An arginine sits at the start of one of this target's strands, its long, charged side chain just ahead of a run of greasy isoleucines and valine. The target is a nuclease SbcCD subunit D C-terminal domain-containing protein from Roseburia inulinivorans, and the design was a 63-residue minibinder. All structures and binding effects here were computed, so none is an experimental finding.

Target sequence: MKPSYVRNLNDSDITTYDEAVRLVIERENIDTAKRNIIVSHQFYTAAGREPETSDSEIRMVGGIENVDTAVLEPFDYAALGHIHRKQKIGRVQNRYCGTPLQYSVSEAGDEKTVTMVELLEKGSEPHITELPLTPMRRVRKMIGHLDGILNAAAEDNCHDYVSITLTDEVEAYQPKEKLEQVYDHILEIKNRQ

Starting binder: MRIMDIKVYKFAEIESVKVYDLFGDVTEEDEIELTYFVDEDGNLILYIRVGRGHVIIRVRREN

Co-folded model of the target and the binder:
Amino acid sequence: MKPSYVRNLNDSDITTYDEAVRLVIERENIDTAKRNIIVSHQFYTAAGREPETSDSEIRMVGGIENVDTAVLEPFDYAALGHIHRKQKIGRVQNRYCGTPLQYSVSEAGDEKTVTMVELLEKGSEPHITELPLTPMRRVRKMIGHLDGILNAAAEDNCHDYVSITLTDEVEAYQPKEKLEQVYDHILEIKNRQ
Amino acid sequence: MRIMDIKVYKFAEIESVKVYDLFGDVTEEDEIELTYFVDEDGNLILYIRVGRGHVIIRVRREN
Repeated sequence: MKPSYVRNLNDSDITTYDEAVRLVIERENIDTAKRNIIVSHQFYTAAGREPETSDSEIRMVGGIENVDTAVLEPFDYAALGHIHRKQKIGRVQNRYCGTPLQYSVSEAGDEKTVTMVELLEKGSEPHITELPLTPMRRVRKMIGHLDGILNAAAEDNCHDYVSITLTDEVEAYQPKEKLEQVYDHILEIKNRQ
Repeated sequence: MRIMDIKVYKFAEIESVKVYDLFGDVTEEDEIELTYFVDEDGNLILYIRVGRGHVIIRVRREN
């Protein structure tokens, strides 16, 4: 796709992502009498307003990556990636999907949902529902005395991925072996000095 | 830049839905995944992953 895409665009003057995306969409001759969906992994701005970001998103220098949401106007819904927070950008139909699952210990405790979108008849606004997800295994941080952490284990949490920090002043007998008997996905065990 | 057209299957007669993938500087295989089926009422159900984002889109069958 990429070599034929570059040839087909004849891109001698294209210097920004906005120009490239705009040209591609214009060449598709989208039938606006039908319902159309775009899936796009780009950084979108609405009239110069940027989406809410976190430190984890990667940005290009100088705003070269910015695409104006005006290019999305022909579509009845835009499923967007690149920004990890669920949000609309401009119109209700233009939405960053967000991440449904915990991917790291830094995300421990975050509640996740998957967005369900219902496209109705042409011209109607989509109906949007957030479906809560209960992960099979959570990522949890536990800080405390060994006995307290051992006693907290239960069938509904012992299969979680856990990062454990022990705060006992006197090191207990075989703490790692005891913890491994009750938690089956230990990421790390640390001692507070 | 990547464009992905989705062939509409006849199960739901959902010829009015097209999915386009427009992407930047990323690997194609890791950035967008699409799975679909037709529910018992004939609506198209799309499961879409775009990067780390996920969405379910139910396209109501046209009369």

That arginine is the target's R35. In the starting model, binder K18 and Y20 made backbone hydrogen bonds with target I37 and V39, while binder residues 54 to 60 ran alongside target G98 and T115 to L119.

## Candidate 1: Y36E+H54N

The Y36E+H54N variant was predicted to bind about as well as the start. Binder position 36 had no lasting target contact either way. Binder H54 had hydrogen-bonded through its backbone to target G98 and leaned on P100, whereas the smaller asparagine only grazed that area. Neither mutation was kept.

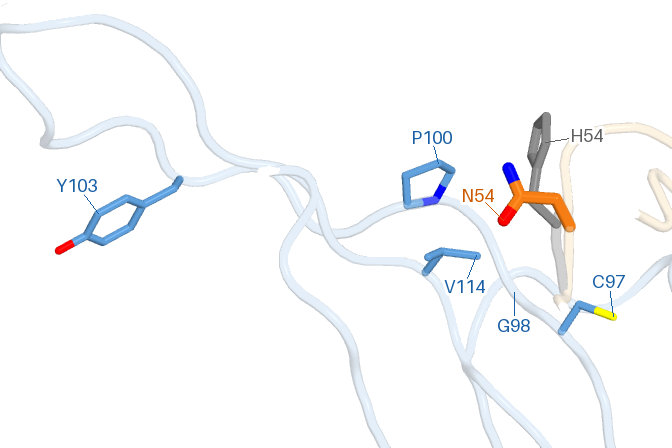
Binder H54N near target C97, G98, P100 and V114, with the old side chain gray, the new one orange and target residues blue. The close-ups each come from a single predicted structure, whose polar contacts are dashed; a bond that most other predictions lack is treated as absent in the text.

## Candidate 2: G24H+V50I

After G24H+V50I, predicted affinity was about the same. Binder loop position 24 stayed clear of the target. The longer isoleucine at 50 still met target V39, L80 and G81, trading H41 for A79 as the binder shifted. The starting design stayed in place.

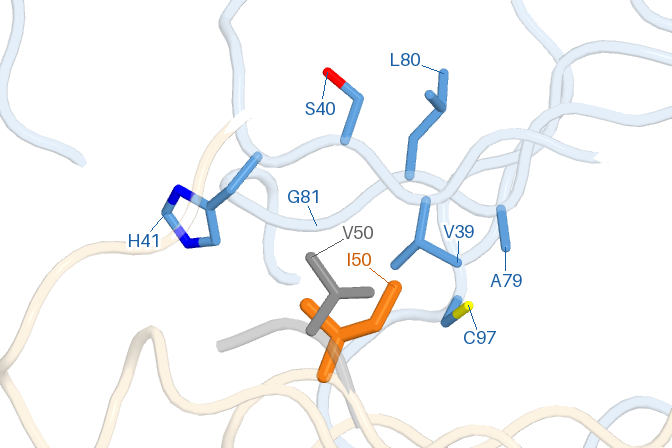
Binder V50I among target V39, H41, A79, L80 and G81.

## Candidate 3: G24A

The G24A mutant was expected to bind much as the start did. Neither glycine nor alanine engaged the target from this binder loop, so the added methyl group probably had nothing to offer. It was dropped.

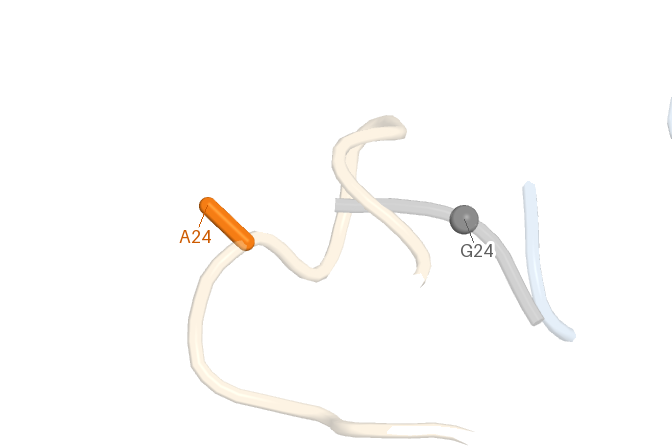
Binder G24A, with no target residue close enough to draw.

## Candidate 4: K18F

The K18F variant was predicted to bind better and became the best design so far. Both residues made the same backbone hydrogen bond with target I37. The binder shifted, bringing its Y9 against target P3 and its R58 away from target M116. Removing a positive charge near target K34 and R35 may have helped, though the contacts alone did not explain the gain.

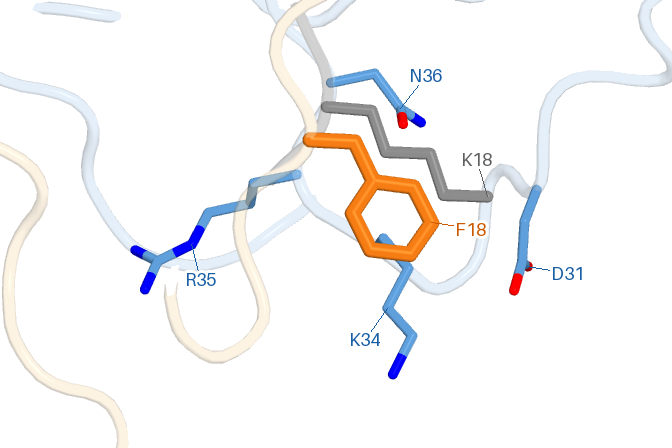
Binder K18F near target D31, K34, R35 and N36.

## Candidate 5: Y20F+E29D

After Y20F+E29D, computed affinity matched that of the K18F design, which remained the best so far. Without its hydroxyl, the binder's ring at 20 still lay against target I38 and also reached V21, while its backbone bond to V39 survived. Neither acid at binder position 29 held a contact.

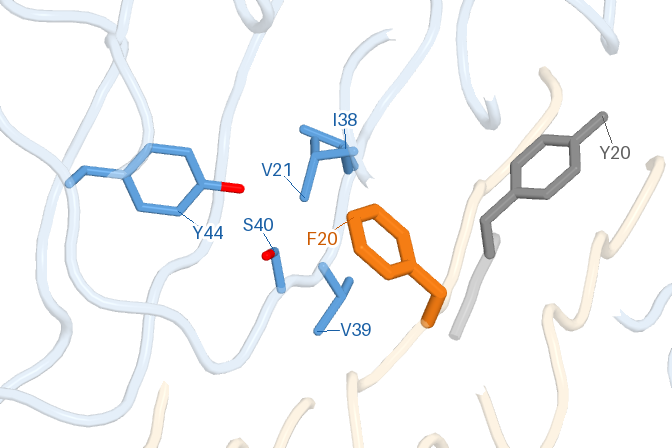
Binder Y20F near target V21, I38 and V39.

## Candidate 6: K10E

The K10E mutant was expected to bind less avidly than the best design so far and was discarded. Binder K10 had only brushed target M1 and S4, and glutamate lost even that. The binder moved, and its Y9 left target P3. Such faint contacts hardly explained the drop, so the charge reversal may have acted through the overall positioning.

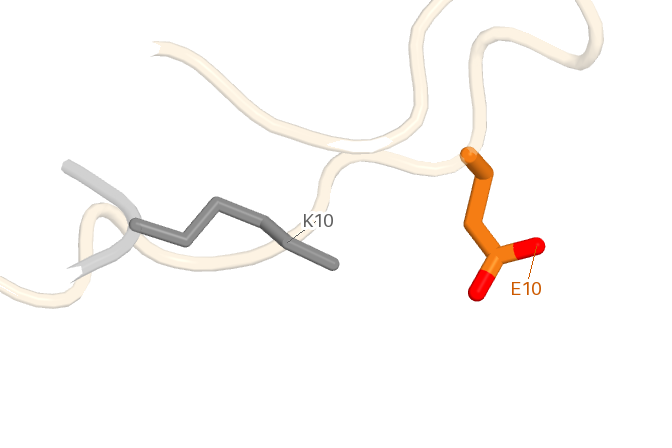
Binder K10E, with no target residue near enough to show.

## Candidate 7: L22S+R60L

The L22S+R60L variant bound about equally in the model and was set aside. Binder position 22 only skimmed target H41 and Q42 either way. Leucine at 60 gave up the salt bridge to target E118 but kept the backbone bonds to R35 and L119 and the packing against L120. That suggested the charge was dispensable.

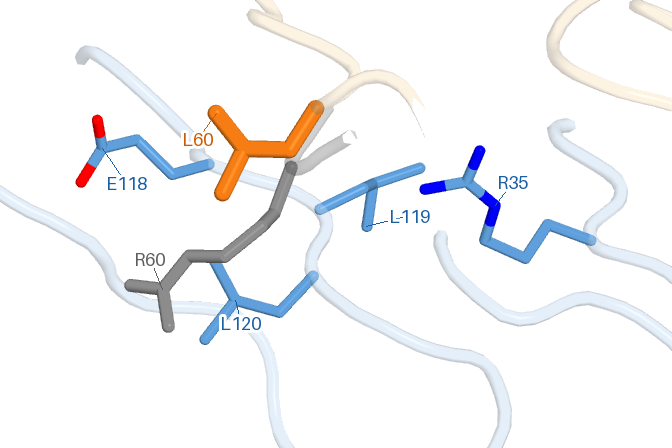
Binder R60L beside target R35, E118, L119 and L120.

## Candidate 8: V17F+V26A

After V17F+V26A, predicted affinity was essentially unchanged. Binder V17 had scarcely reached target I37, while the larger phenylalanine rested against both I37 and R35. Binder position 26 stayed out of the interface. The extra packing brought the pair no evident advantage, and it was not kept.

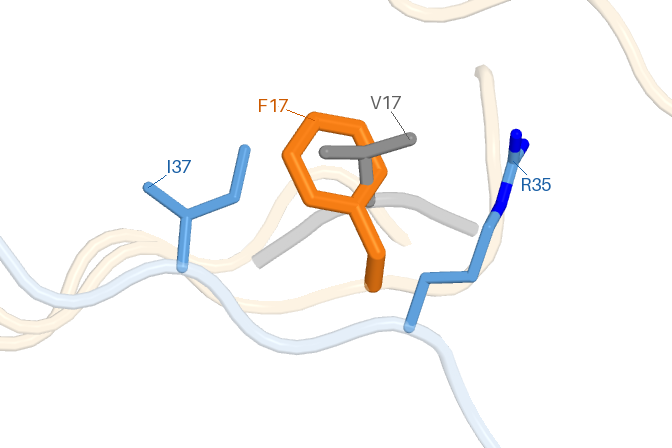
Binder V17F against target R35 and I37.

## Candidate 9: E29D+R58E

The E29D+R58E mutant was expected to bind like the best design so far, which stayed. Binder D29 gained a backbone hydrogen bond to target H41. Glutamate at 58 put a like charge beside target E118, yet kept arginine's backbone bonds to V117 and L119. Either strand pairing mattered more than charge there, or the two mutations offset each other.

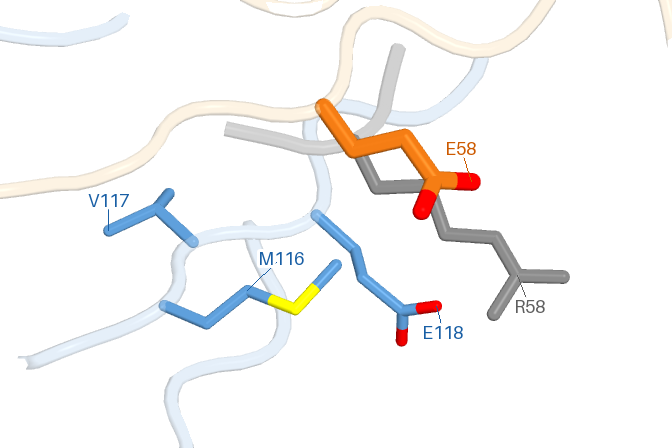
Binder R58E alongside target M116, V117 and E118.

## Candidate 10: I3F+E62L

The I3F+E62L variant was predicted to bind about equally and was not adopted. Binder I3 had lightly touched target L9 and A20, and phenylalanine settled against N10 instead. Leucine at 62 lost the salt bridge to target R35 but packed against R35 and E121. Binder E15 formed its own bridge to R35, perhaps compensating.

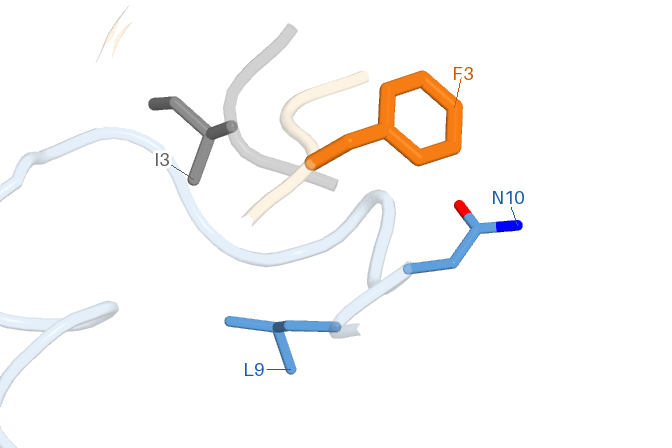
Binder I3F near target L9 and N10.

## Candidate 11: L46W+E62W

After L46W+E62W, predicted affinity was lower, and both were rejected. Binder position 46 lost its slight touch on target I37. Tryptophan at 62 met target E121 but, unlike the earlier leucine, abandoned R35 entirely. Binder Y9 also left target P3. Either bulky ring could have been responsible.

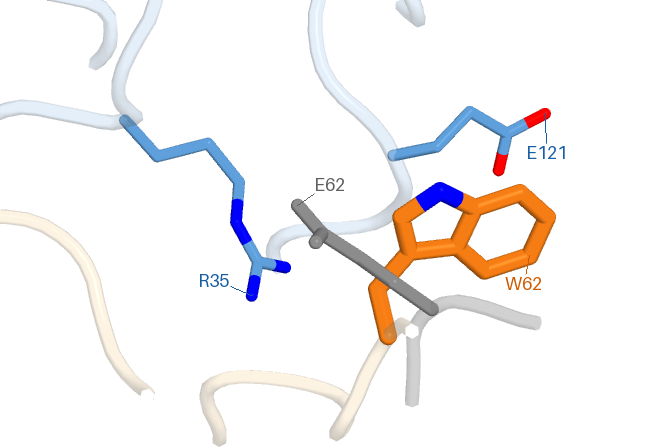
Binder E62W near target R35 and E121.

## Candidate 12: K7R

The K7R mutant was expected to bind just as the best design so far did. Binder K7 had grazed target V6, while arginine lay against both V6 and P3. This charge-preserving swap added contact without a clear benefit and was left behind.

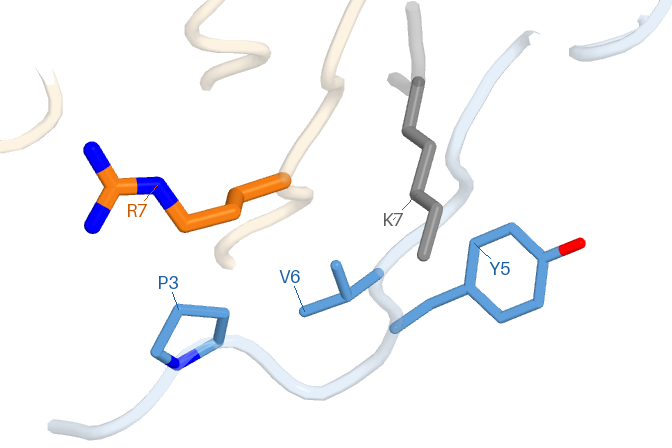
Binder K7R near target P3, Y5 and V6.

## Candidate 13: Y20F

The Y20F variant, now tested alone, was again predicted to bind about equally and was not kept. The binder's ring moved from target I38 to V21 and V24, with the backbone bond to V39 intact. The hydroxyl appeared unnecessary in this arrangement.

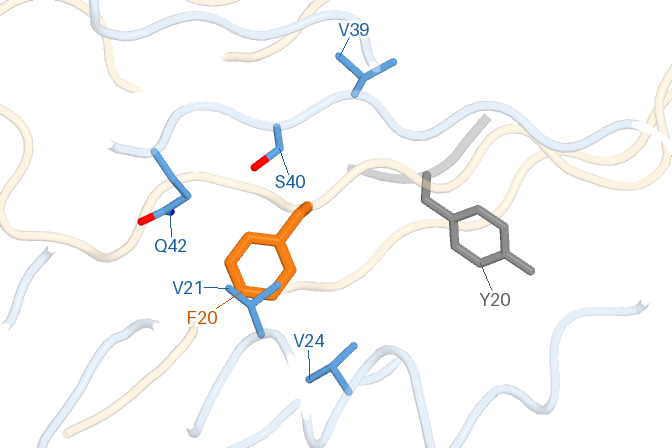
Binder Y20F near target V21, V24 and V39.

## Candidate 14: E13R+I57L

After E13R+I57L, computed affinity fell, so the K18F design stayed. Binder position 13 had no stable contact either way. Leucine at 57 still met target I37, Y77 and V117 but lost L119, and the binder shifted, separating its Y9 from target P3. Isoleucine's shape may have suited this hydrophobic patch better, though the charge reversal could also have been to blame.

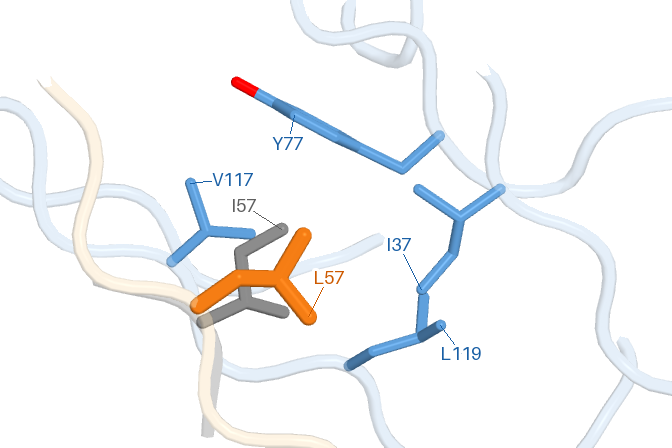
Binder I57L among target I37, Y77, V117 and L119.

## Candidate 15: F11L

The F11L mutant was expected to match the best design so far. Both hydrophobic side chains made only glancing contact with target M1, so this binder loop position seemed to have little need of a ring. The mutation was dropped.

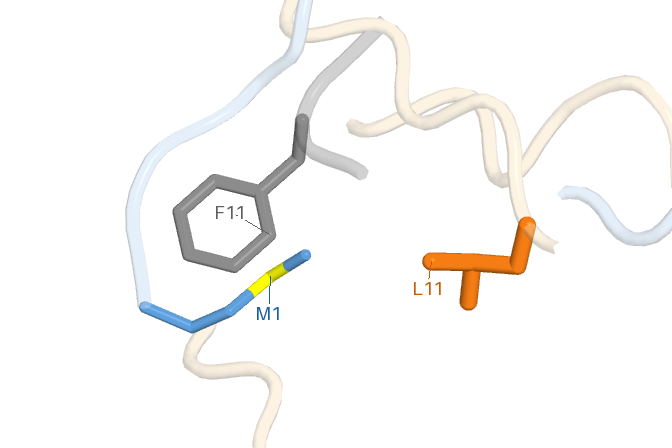
Binder F11L near target M1.

## Candidate 16: Y9D+F18R

The Y9D+F18R variant was predicted to bind worse and was discarded. Aspartate at binder position 9 lost tyrosine's packing against target P3. Arginine at 18 kept the backbone bond to target I37 and added one to R35, but pressed its positive charge against K34. Repulsion would fit the earlier gain from removing lysine there, although the two mutations could not be separated.

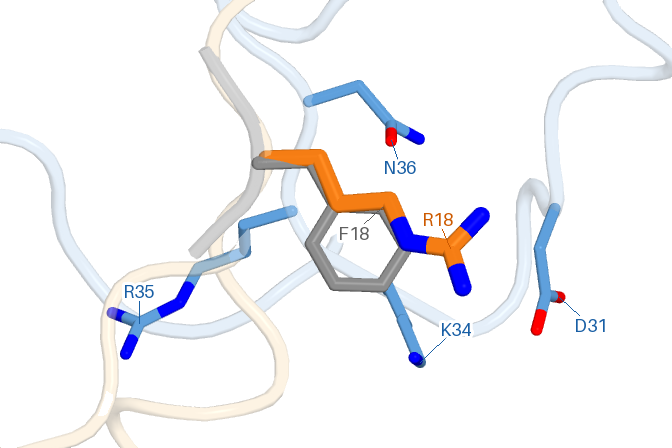
Binder F18R near target D31, K34, R35 and N36.

## Candidate 17: D5I+H54N

After D5I+H54N, predicted affinity was higher, and both mutations were carried forward. Binder D5 had made no lasting contact, whereas isoleucine nestled against target E28, I38 and F75. Asparagine at 54 exchanged packing on target P100 for light contacts around it. The binder shifted, its Y9 leaving target P3 as its M1 reached Q42 and its I3 reached V21 and I38. Covering a largely hydrophobic patch was a plausible reason for the gain, but neither mutation was tested alone.

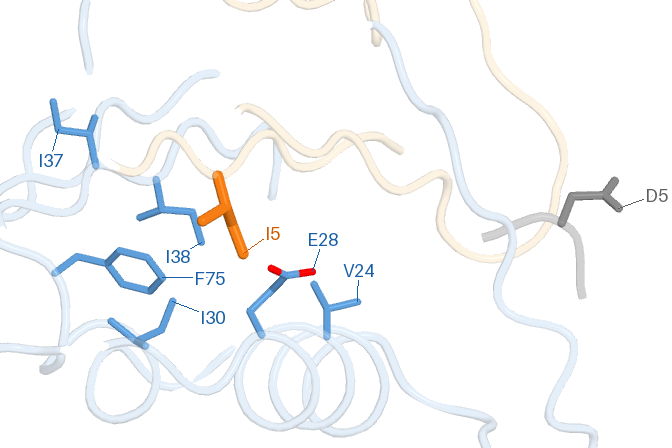
Binder D5I near target E28, I38 and F75.

## What the target wants

The best design overall was D5I+K18F+H54N, predicted to bind far better than the start, with a confidently modelled interface.

Final binder: MRIMIIKVYKFAEIESVFVYDLFGDVTEEDEIELTYFVDEDGNLILYIRVGRGNVIIRVRREN

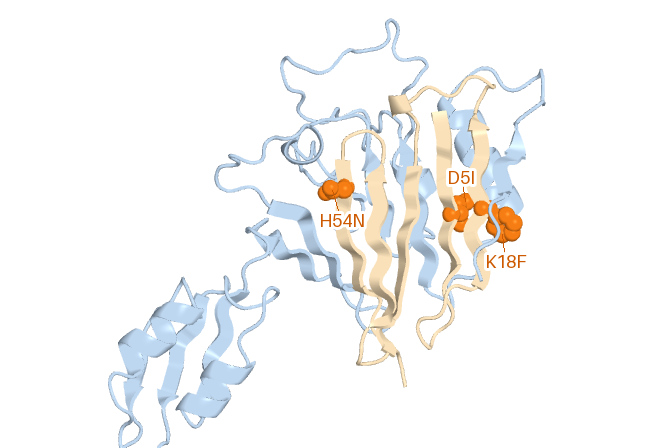
The final complex, with the target pale blue, the binder pale orange and the mutated side chains as orange spheres.

The predictions favored backbone pairing along the target's strands. In the final model, binder R2, M4, I6 and V8 paired with target H41, V39, I37 and R35. The binder's second strand, formerly the partner of I37 and V39, now paired with target Y5, R7 and L9. Binder I56, R58 and R60 still bonded to target T115, V117 and L119.

Around that framework, the models favored hydrophobic side chains: isoleucines at binder 3 and 5 over target I38, valine or isoleucine at 50 by V39 and L80, and isoleucine at 57 against I37, Y77, V117 and L119. Phenylalanine beat lysine at binder 18 and ended up against target Y5, R7 and E28. Individual salt bridges from binder 60 and 62 looked negotiable.

The predictions argued against K10E and, less specifically because they came in pairs, against L46W+E62W, E13R+I57L and Y9D+F18R. Overall, they favored paired strands and well-fitted hydrophobic side chains, with positive charge kept away from target K34.